The surface covered by the binder is a largely helical patch of an archaeal DNA-directed RNA polymerase subunit, where aliphatic and aromatic side chains lie among arginines. The binder, an 84-residue miniprotein, meets this patch with three β-strands.

Target sequence: MEDKVIKGVNFGILSPDEIRKISVTAIITSEVYDEDGTPIEGGVMDPRLGVIEPGQKCPTCGNQLGQCPGHFGHIELVRPVVHIGFVKHINELLSATCRKCGRLKLPEEEIDRYLRIYRAIQSRWPSAAKRLVDYVKKTAGKNTTCPHCGTEQLKIKLEKPLTFYEEGKEGITKLTPSDIRERLERIPDKDVEAMGLNPKTSRPELMVLTVLPVPPVTMRPSIMIESGIRAEDDLTHKLVDIIRINERLKESLDAGAPQLIIEDLWDLLQYHISTYFDNEIPGLPPLNIDQEGL

Starting binder sequence: SNLNDYRVDVVFFPTDDDHYIIILLLTDKDGREIYIEVLIPKEYAKKENHDKALEAARKAIEENGVDVPDDVTLDTLHITFRGD

Predicted complex (target, then binder):
């Protein structure tokens, strides 16, 4: 058994910029084929994403079928969505940090002491480091007043599978994915490290998605069932659903639709992206991020 | 070497139904570190058993080659059990 339980290495979370850098094109339309059966540029079967038919040459790499490795695209999400694989991590981070200043809810001297111990043990004794980090997060989560800024803290509630609320004496408030991302952005790198994450590769706000990688067509090839009829991969169908809702949400925002309509479309976007990940979709970035010091 | 030559960082927490773990990190002036892990029964957190908790910590430190002065207490090690 190497380090890191089921992984022996540090896993990062791909940032939006890293996803864009890998990507050969944005995917912007839910239309897949034109009237002649030709893949639409900017659709999920864009030729730049790879070659799946004999005799065609990939415009990205110049290779033919069998030699073209396929290429990623990306979707710019018009609203952020929670990555369902990080719901537990998000719950712990929101509970352990101040709702106002973002600091880990422990005195500065305690954070310094925990960091000194964590840094000394994280690579040599990963099980002990994990126990320390779990203790730090749990202890911080019990504080009802921030020791740094004095702000009263509210209880974080998770309505499974992925809806977060703040509960106080005066009632319950839903936290949107935007609210969550903004809170996670406030956490300083020092406090991120004290909670067992590498702030250089795994900033907490990256657990809330703003850009979605689109797998190459070579991972989800279309097949011809009979003349003029194609069978699309289930993954392609899911990607089309995501793009369709993203388009509708963009159109509704641009048209100034009522907030209730925006919230419904946002929830639908979240739902489609969550079911996309829940089906174990291959080639996507780190669903299996482990805390350092496991 | 002598414990007074080290910065001592301590944390402790429950590990199961019956035990606490005490983690000590001793850092000398050159930045060299000694990691010490001490498992104690939970009843050692009760006030009447604090001398047993201190003895366990002292023994673990001395087993790592660091002399512990006679005047060291749980308080000087910054070990404070909650509720006690």
């Amino acid at each position: 058994m190497e380090d890191k339980v089921i992984k022996g290495v540090n896993f990062g979370i791909l940032s939006p910029d890293e996803i864009r850098k890998i990507s050969v094109t944005a995917i912007i339309t839910s239309e897949v084929y034109d009237e002649d059966g030709t893949p639409i540029e900017g659709g999920v079967m864009d030729p730049r994403l790879g070659v799946i038919e004999p005799g065609q040459k990939c415009p990205t790499c110049g290779n033919q079928l069998g030699q073209c490795p396929g290429h990623f695209g990306h979707i710019e999400l018009v609203r952020p969505v929670v990555h369902i694989g990080f719901v537990k991590h998000i719950n712990e981070l929101l509970s352990a940090t101040c709702r106002k200043c973002g600091r880990l809810k422990l005195p500065e001297e305690e954070i310094d002491r925990y960091l000194r111990i964590y840094r000394a043990i994280q690579s040599r004794w990963p099980s002990a480091a994990k126990r320390l980090v779990d203790y730090v997060k749990k202890t911080a989560g019990k504080n009802t007043t921030c020791p740094h800024c004095g702000t009263e803290q509210l209880k974080i509630k998770l309505e499974k599978p992925l809806t977060f609320y703040e509960e106080g004496k005066e009632g319950i408030t839903k936290l949107t994915p935007s609210d969550i991302r903004e809170r996670l952005e406030r956490i300083p790198d020092k406090d991120v490290e004290a909670m067992g994450l590498n702030p250089k590769t795994s900033r907490p706000e990256l657990m809330v998605l703003t850009v979605l990688p689109v797998p190459p067509v070579t991972m989800r090839p279309s097949i011809m069932i009979e003349s003029g009829i194609r069978a699309e991969d289930d993954l392609t169908h899911k990607l089309v659903d995501i793009i369709r809702i993203n388009e509708r949400l963009k159109e509704s925002l641009d048209a100034g639709a009522p907030q209730l309509i925006i919230e419904d479309l946002w929830d639908l976007l979240q739902y489609h992206i969550s079911t996309y990940f829940d089906n174990e979709i291959p080639g996507l970035p780190p669903l299996n991020i482990d805390q350092e010091g496991l | 070497s002598n414990l007074n030559d080290y910065r001592v960082d301590v944390v402790f927490f429950p590990t199961d139904d019956d035990h606490y773990i005490i983690i000590l990190l001793l850092t000398d002036k050159d930045g060299r570190e000694i990691y010490i892990e001490v498992l104690i029964p939970k009843e050692y957190a009760k006030k009447e058993n604090h001398d047993k908790a201190l003895e366990a910590a002292r023994k673990a430190i001395e087993e790592n080659g660091v002399d512990v002065p006679d005047d060291v207490t749980l308080d000087t090690l910054h070990i404070t059990f909650r509720g006690d």

Each mutant is made from the best design so far, called the template, and is compared with it. All structures, and all gains, losses and neutral effects, are computed rather than measured.

The first mutant, Y35W, enlarges a residue of the binder's third strand that rests against target I121 and W125. As a result, predicted affinity falls. The complex cannot be modelled reliably, so it is only an inference that the indole is too bulky for this site.

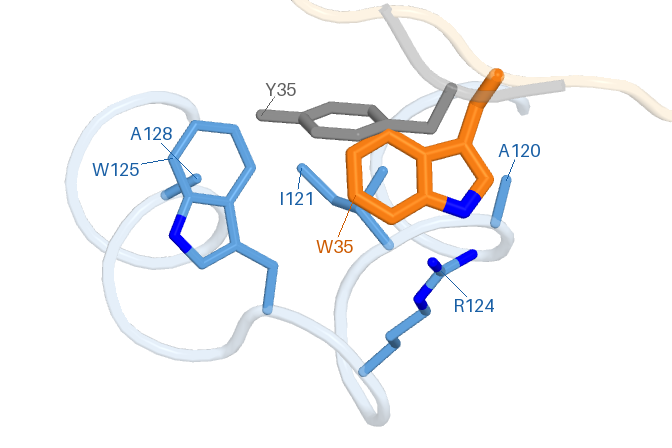
Y35W near target A120, I121, R124, W125 and A128, with the old side chain gray, the new one orange and target residues blue. Only one of the repeated predictions is pictured each time, with dashes for its possible hydrogen bonds; some don't hold up in repeat predictions, and the text doesn't count them.

On the same strand, E33I replaces a glutamate that only grazes target A120. Predicted affinity is compromised. No dependable binding geometry emerges, and the slight original contact does not explain the loss.

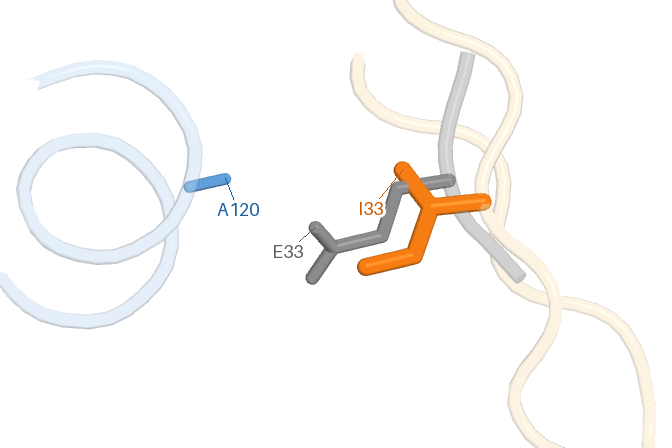
E33I beside target A120.

V11K alters a first-strand valine nestled among target Y114, I117, L132 and Y135. With lysine in place, binding is expected to be far weaker than for the template. The mutant's placement is uncertain, but burying a longer, charged side chain in such hydrophobic surroundings is probably costly.

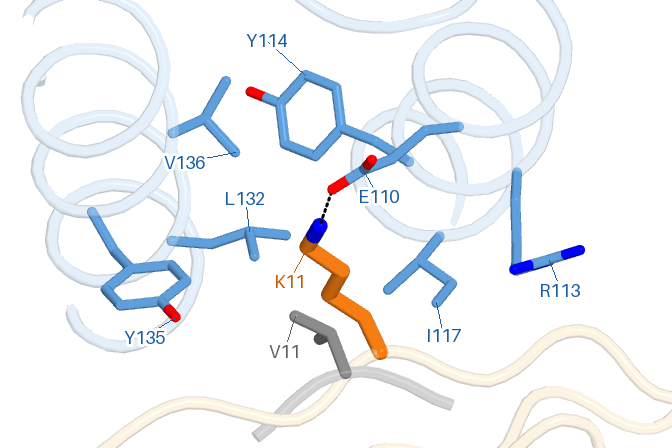
V11K among target residues including Y114, I117, L132 and Y135.

F13M exchanges a first-strand ring that lies against target R131, L132 and Y135. The substitution brings a gain in computed affinity, and the mutant becomes the template. Methionine keeps the same partners, while binder F12 gains a backbone hydrogen bond to target Y135 and binder P14 settles against that tyrosine. A flexible side chain may let this stretch of strand sit closer.

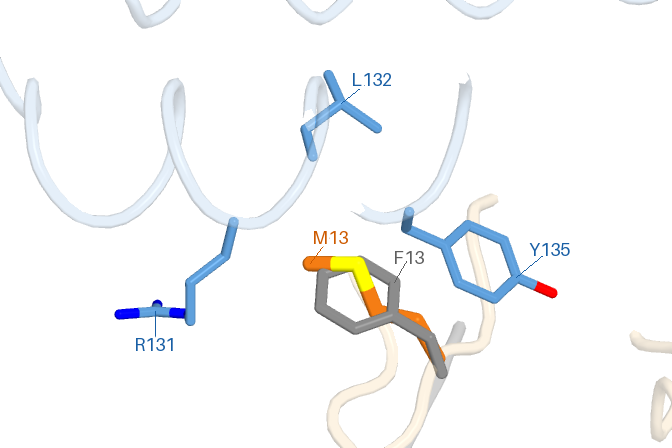
F13M with target R131, L132 and Y135.

E37N removes the charge of a third-strand glutamate that forms a salt bridge with target R131. The prediction is for reduced affinity. Asparagine merely brushes target W125, and although binder T15 gains a backbone hydrogen bond to R131, binder F12 loses its bond to target Y135. The missing charge pair is a likely cause.

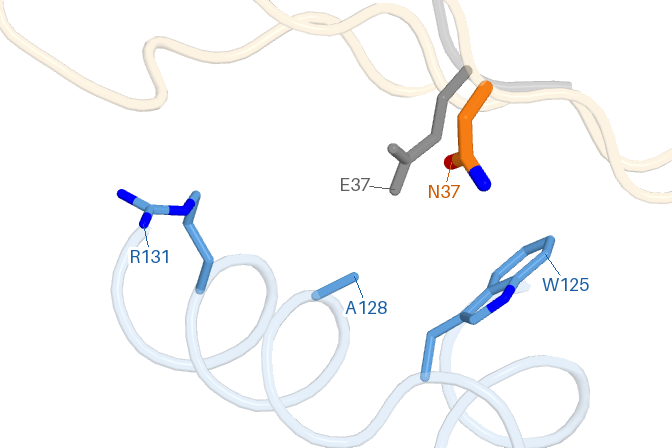
E37N with target W125, A128 and R131.

In the second strand, I23M replaces an isoleucine in marginal contact with target I117. With this substitution, modelled binding is far stronger, and it joins F13M in the template. Methionine reaches target A128 and L132, suggesting that its longer, unbranched chain fills hydrophobic space that isoleucine leaves open.

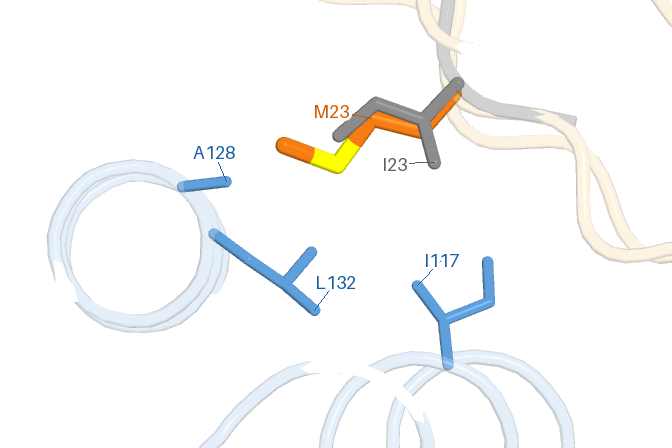
I23M with target I117, A128 and L132.

Y35M removes the binder ring lying against target I121 and W125. Some predicted affinity is lost as a result. Methionine retains these partners and adds target A128, while binder M23 shifts from target L132 to I121 and binder E33 closes on target A120. However, binder D9 and V11 lose their packing against target R113 and I117, respectively. Since tryptophan also fares worse, tyrosine's particular size and shape may matter.

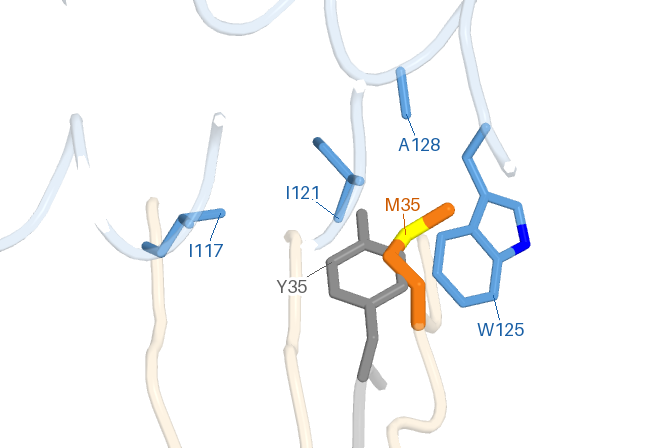
Y35M with target I117, I121, W125 and A128.

R7E reverses the charge of a first-strand arginine that, in the template, leans against the similarly charged target R116. Computed affinity is diminished. Glutamate scarcely reaches R116, so the packing of the longer arginine may be worth more than relief from repulsion.

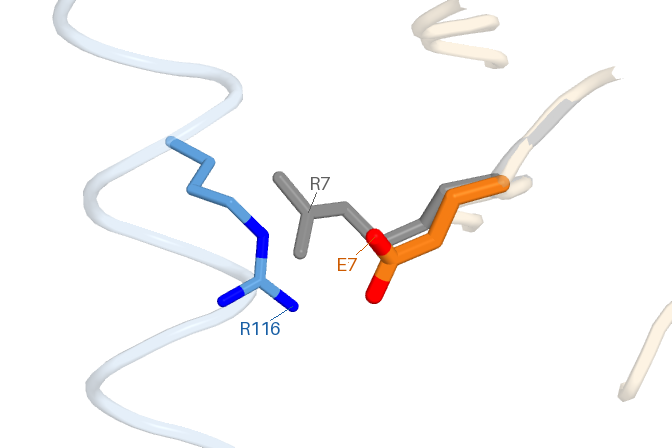
R7E beside target R116.

V11L lengthens the binder side chain enclosed by target Y114, I117, L132 and Y135. With leucine present, predicted binding is weaker than for the template. Contact with Y114 and I117 survives, but that with L132 and Y135 does not, and a new salt bridge from binder R82 to target E110 fails to compensate. Together with V11K, this suggests a site suited to a compact nonpolar residue.

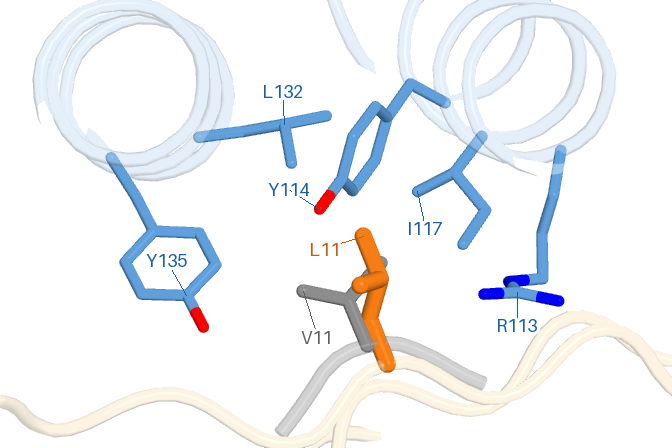
V11L with target R113, Y114, I117, L132 and Y135.

L25F places a ring on the second strand, where leucine meets target R116, I117 and A120. The result is a large loss of expected affinity. No trustworthy arrangement of the complex is obtained; the rigid ring may not fit against the target helix.

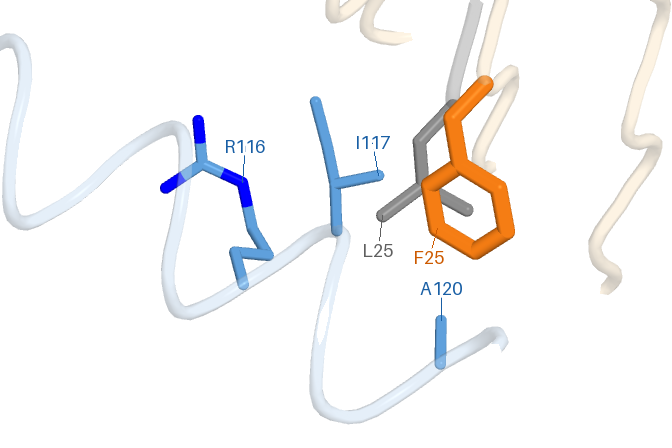
L25F with target R116, I117 and A120.

E33Y again replaces the binder glutamate at the edge of target A120. Predicted affinity is severely compromised. Tyrosine lies against A120 and hydrogen-bonds to its backbone, so the contacts do not account for the outcome. Both substitutions at this position remove a negative charge, which may be useful near an arginine-rich surface.

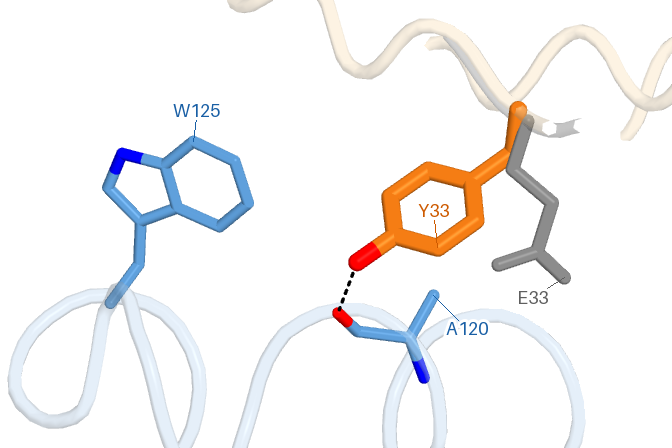
E33Y with target A120 and W125.

L25P substitutes proline for the binder leucine facing target R116, I117 and A120. With proline in place, computed binding is far weaker than for the template. Its contacts cannot be assigned with confidence. Like phenylalanine, proline probably fails to reproduce leucine's fit, and its lack of a backbone amide hydrogen may also disturb the sheet.

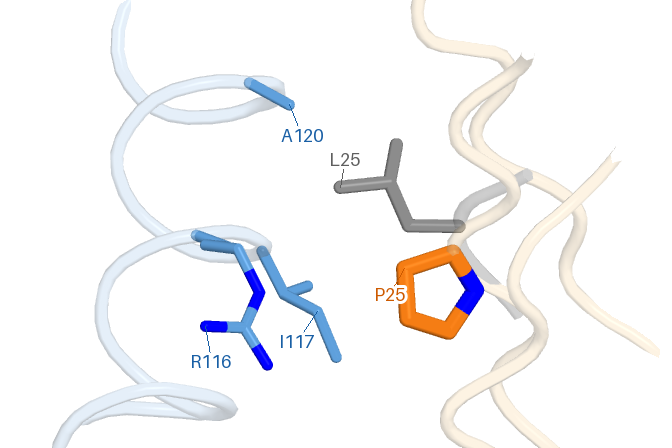
L25P, laid onto the template's pose, with target R116, I117 and A120.

F12Y adds a hydroxyl to the first-strand residue whose backbone bonds to target Y135. Affinity, as modelled, is neither gained nor lost, and the template is retained. Tyrosine makes only glancing contact with Y135, which suggests that the hydrogen bond is not decisive by itself.

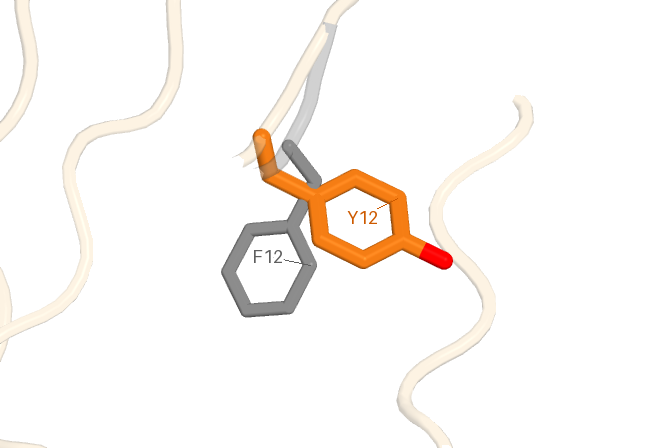
F12Y, with no target residue close enough to be drawn.

M23L introduces a branched side chain where the binder's methionine contacts target A128 and L132. Expected affinity is reduced. Leucine keeps only a faint contact with L132. As isoleucine is also inferior here, reach and flexibility appear to matter beyond hydrophobicity alone.

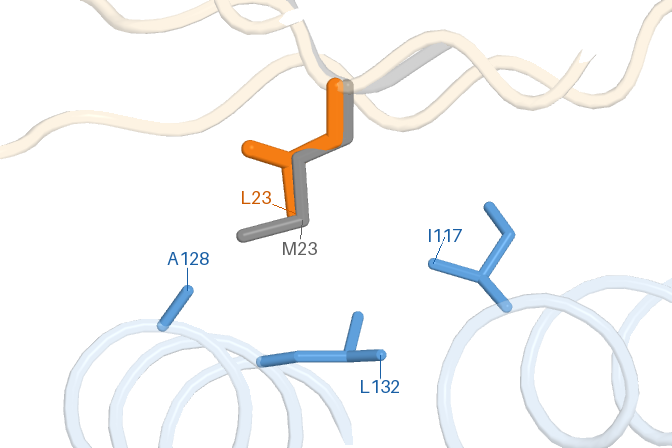
M23L with target I117, A128 and L132.

T15Y changes a first-strand threonine that has no persistent target contact. With tyrosine in place, predicted binding is stronger, and the substitution is carried into the template. The ring lies against target R131, while the salt bridge between that arginine and binder E37 disappears. Aromatic packing, perhaps with a cation–π component, plausibly outweighs the loss.

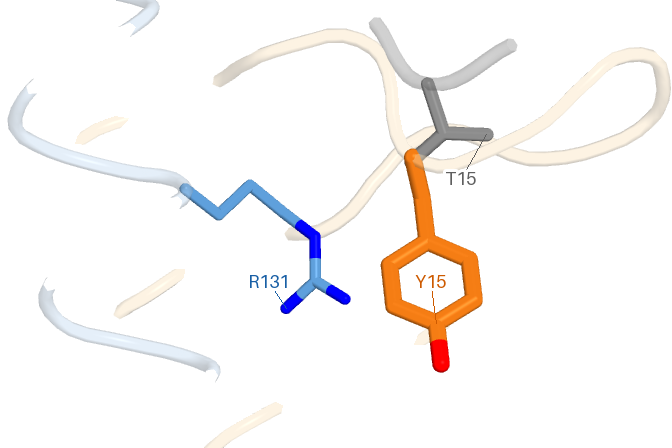
T15Y beside target R131.

V10A trims a first-strand residue that bonds through its backbone to target R113. Computed affinity neither rises nor falls appreciably, so the template stands. Alanine lightly touches target R113, Y114 and I117. Binder D9 and H78 gain packing against target R116 and R113, respectively, and binder R82 pairs with target E110, while binder V11 loses target I117. These shifts may offset one another.

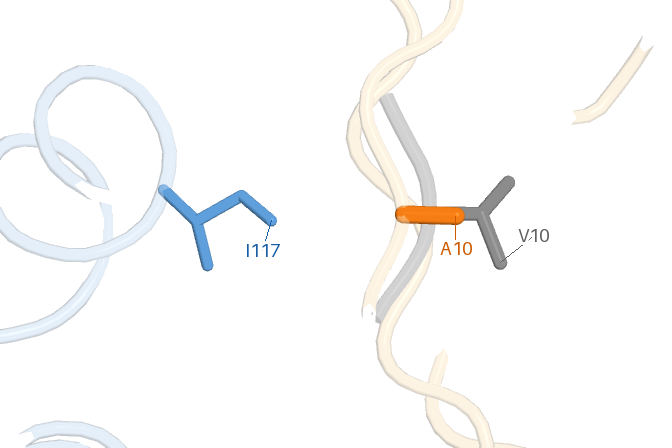
V10A beside target I117.

F12A removes a binder ring from a position that now only skims target Y135. Predicted affinity is essentially unaltered, and the substitution is not retained. Alanine keeps the marginal contact. Binder D9 gains packing against target R116, binder R82 engages target E110 and T139, and binder V11 loses target L132. Tolerance of both alanine and tyrosine implies that this side chain contributes little to the interface.

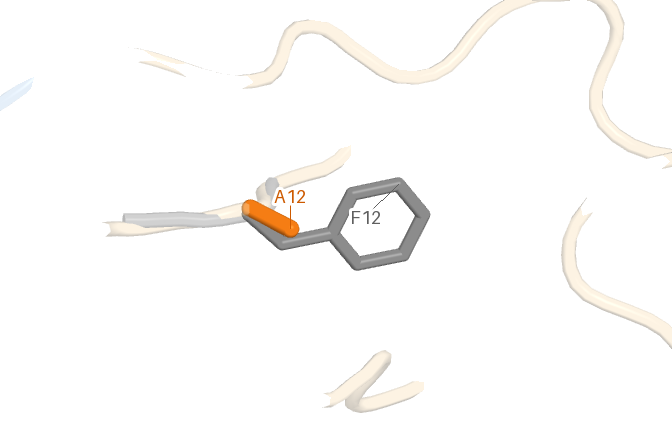
F12A, with no target residue near enough to be shown.

The best design overall is F13M+I23M+T15Y, which has a confidently modelled interface and is predicted to bind far more strongly than the starting design.

Final binder sequence: SNLNDYRVDVVFMPYDDDHYIIMLLLTDKDGREIYIEVLIPKEYAKKENHDKALEAARKAIEENGVDVPDDVTLDTLHITFRGD

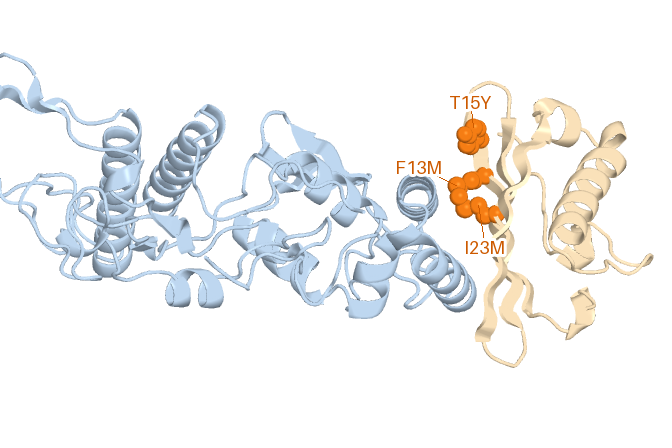
The final complex, with the target pale blue, the binder pale orange and the side chains of F13M+I23M+T15Y as orange spheres.

Against this target, the predictions favor a closely fitted hydrophobic face. A compact valine at binder position 11 sits among target Y114, I117, L132 and Y135, and leucine at 25 covers target R116, I117 and A120. Flexible methionines are preferred at 13, against target R131, L132 and Y135, and especially at 23, reaching target A128 and L132. Tyrosines suit position 35, against target I121 and W125, and position 15, against target R131. Around this face, the favored binder keeps R7, E33 and E37, although E37 is examined only before T15Y displaces its salt bridge. Binder D9 pairs with target R116 but is never varied, while positions 10 and 12 tolerate the substitutions tried.

The predictions argue against charge or extra length at binder position 11, branched residues at 23, phenylalanine or proline at 25, isoleucine or tyrosine at 33, tryptophan or methionine at 35, and charge reversal at 7. Added bulk or a complementary charge is not enough by itself; the modelled gains appear to come from side chains whose shape and reach match their own part of the helical surface.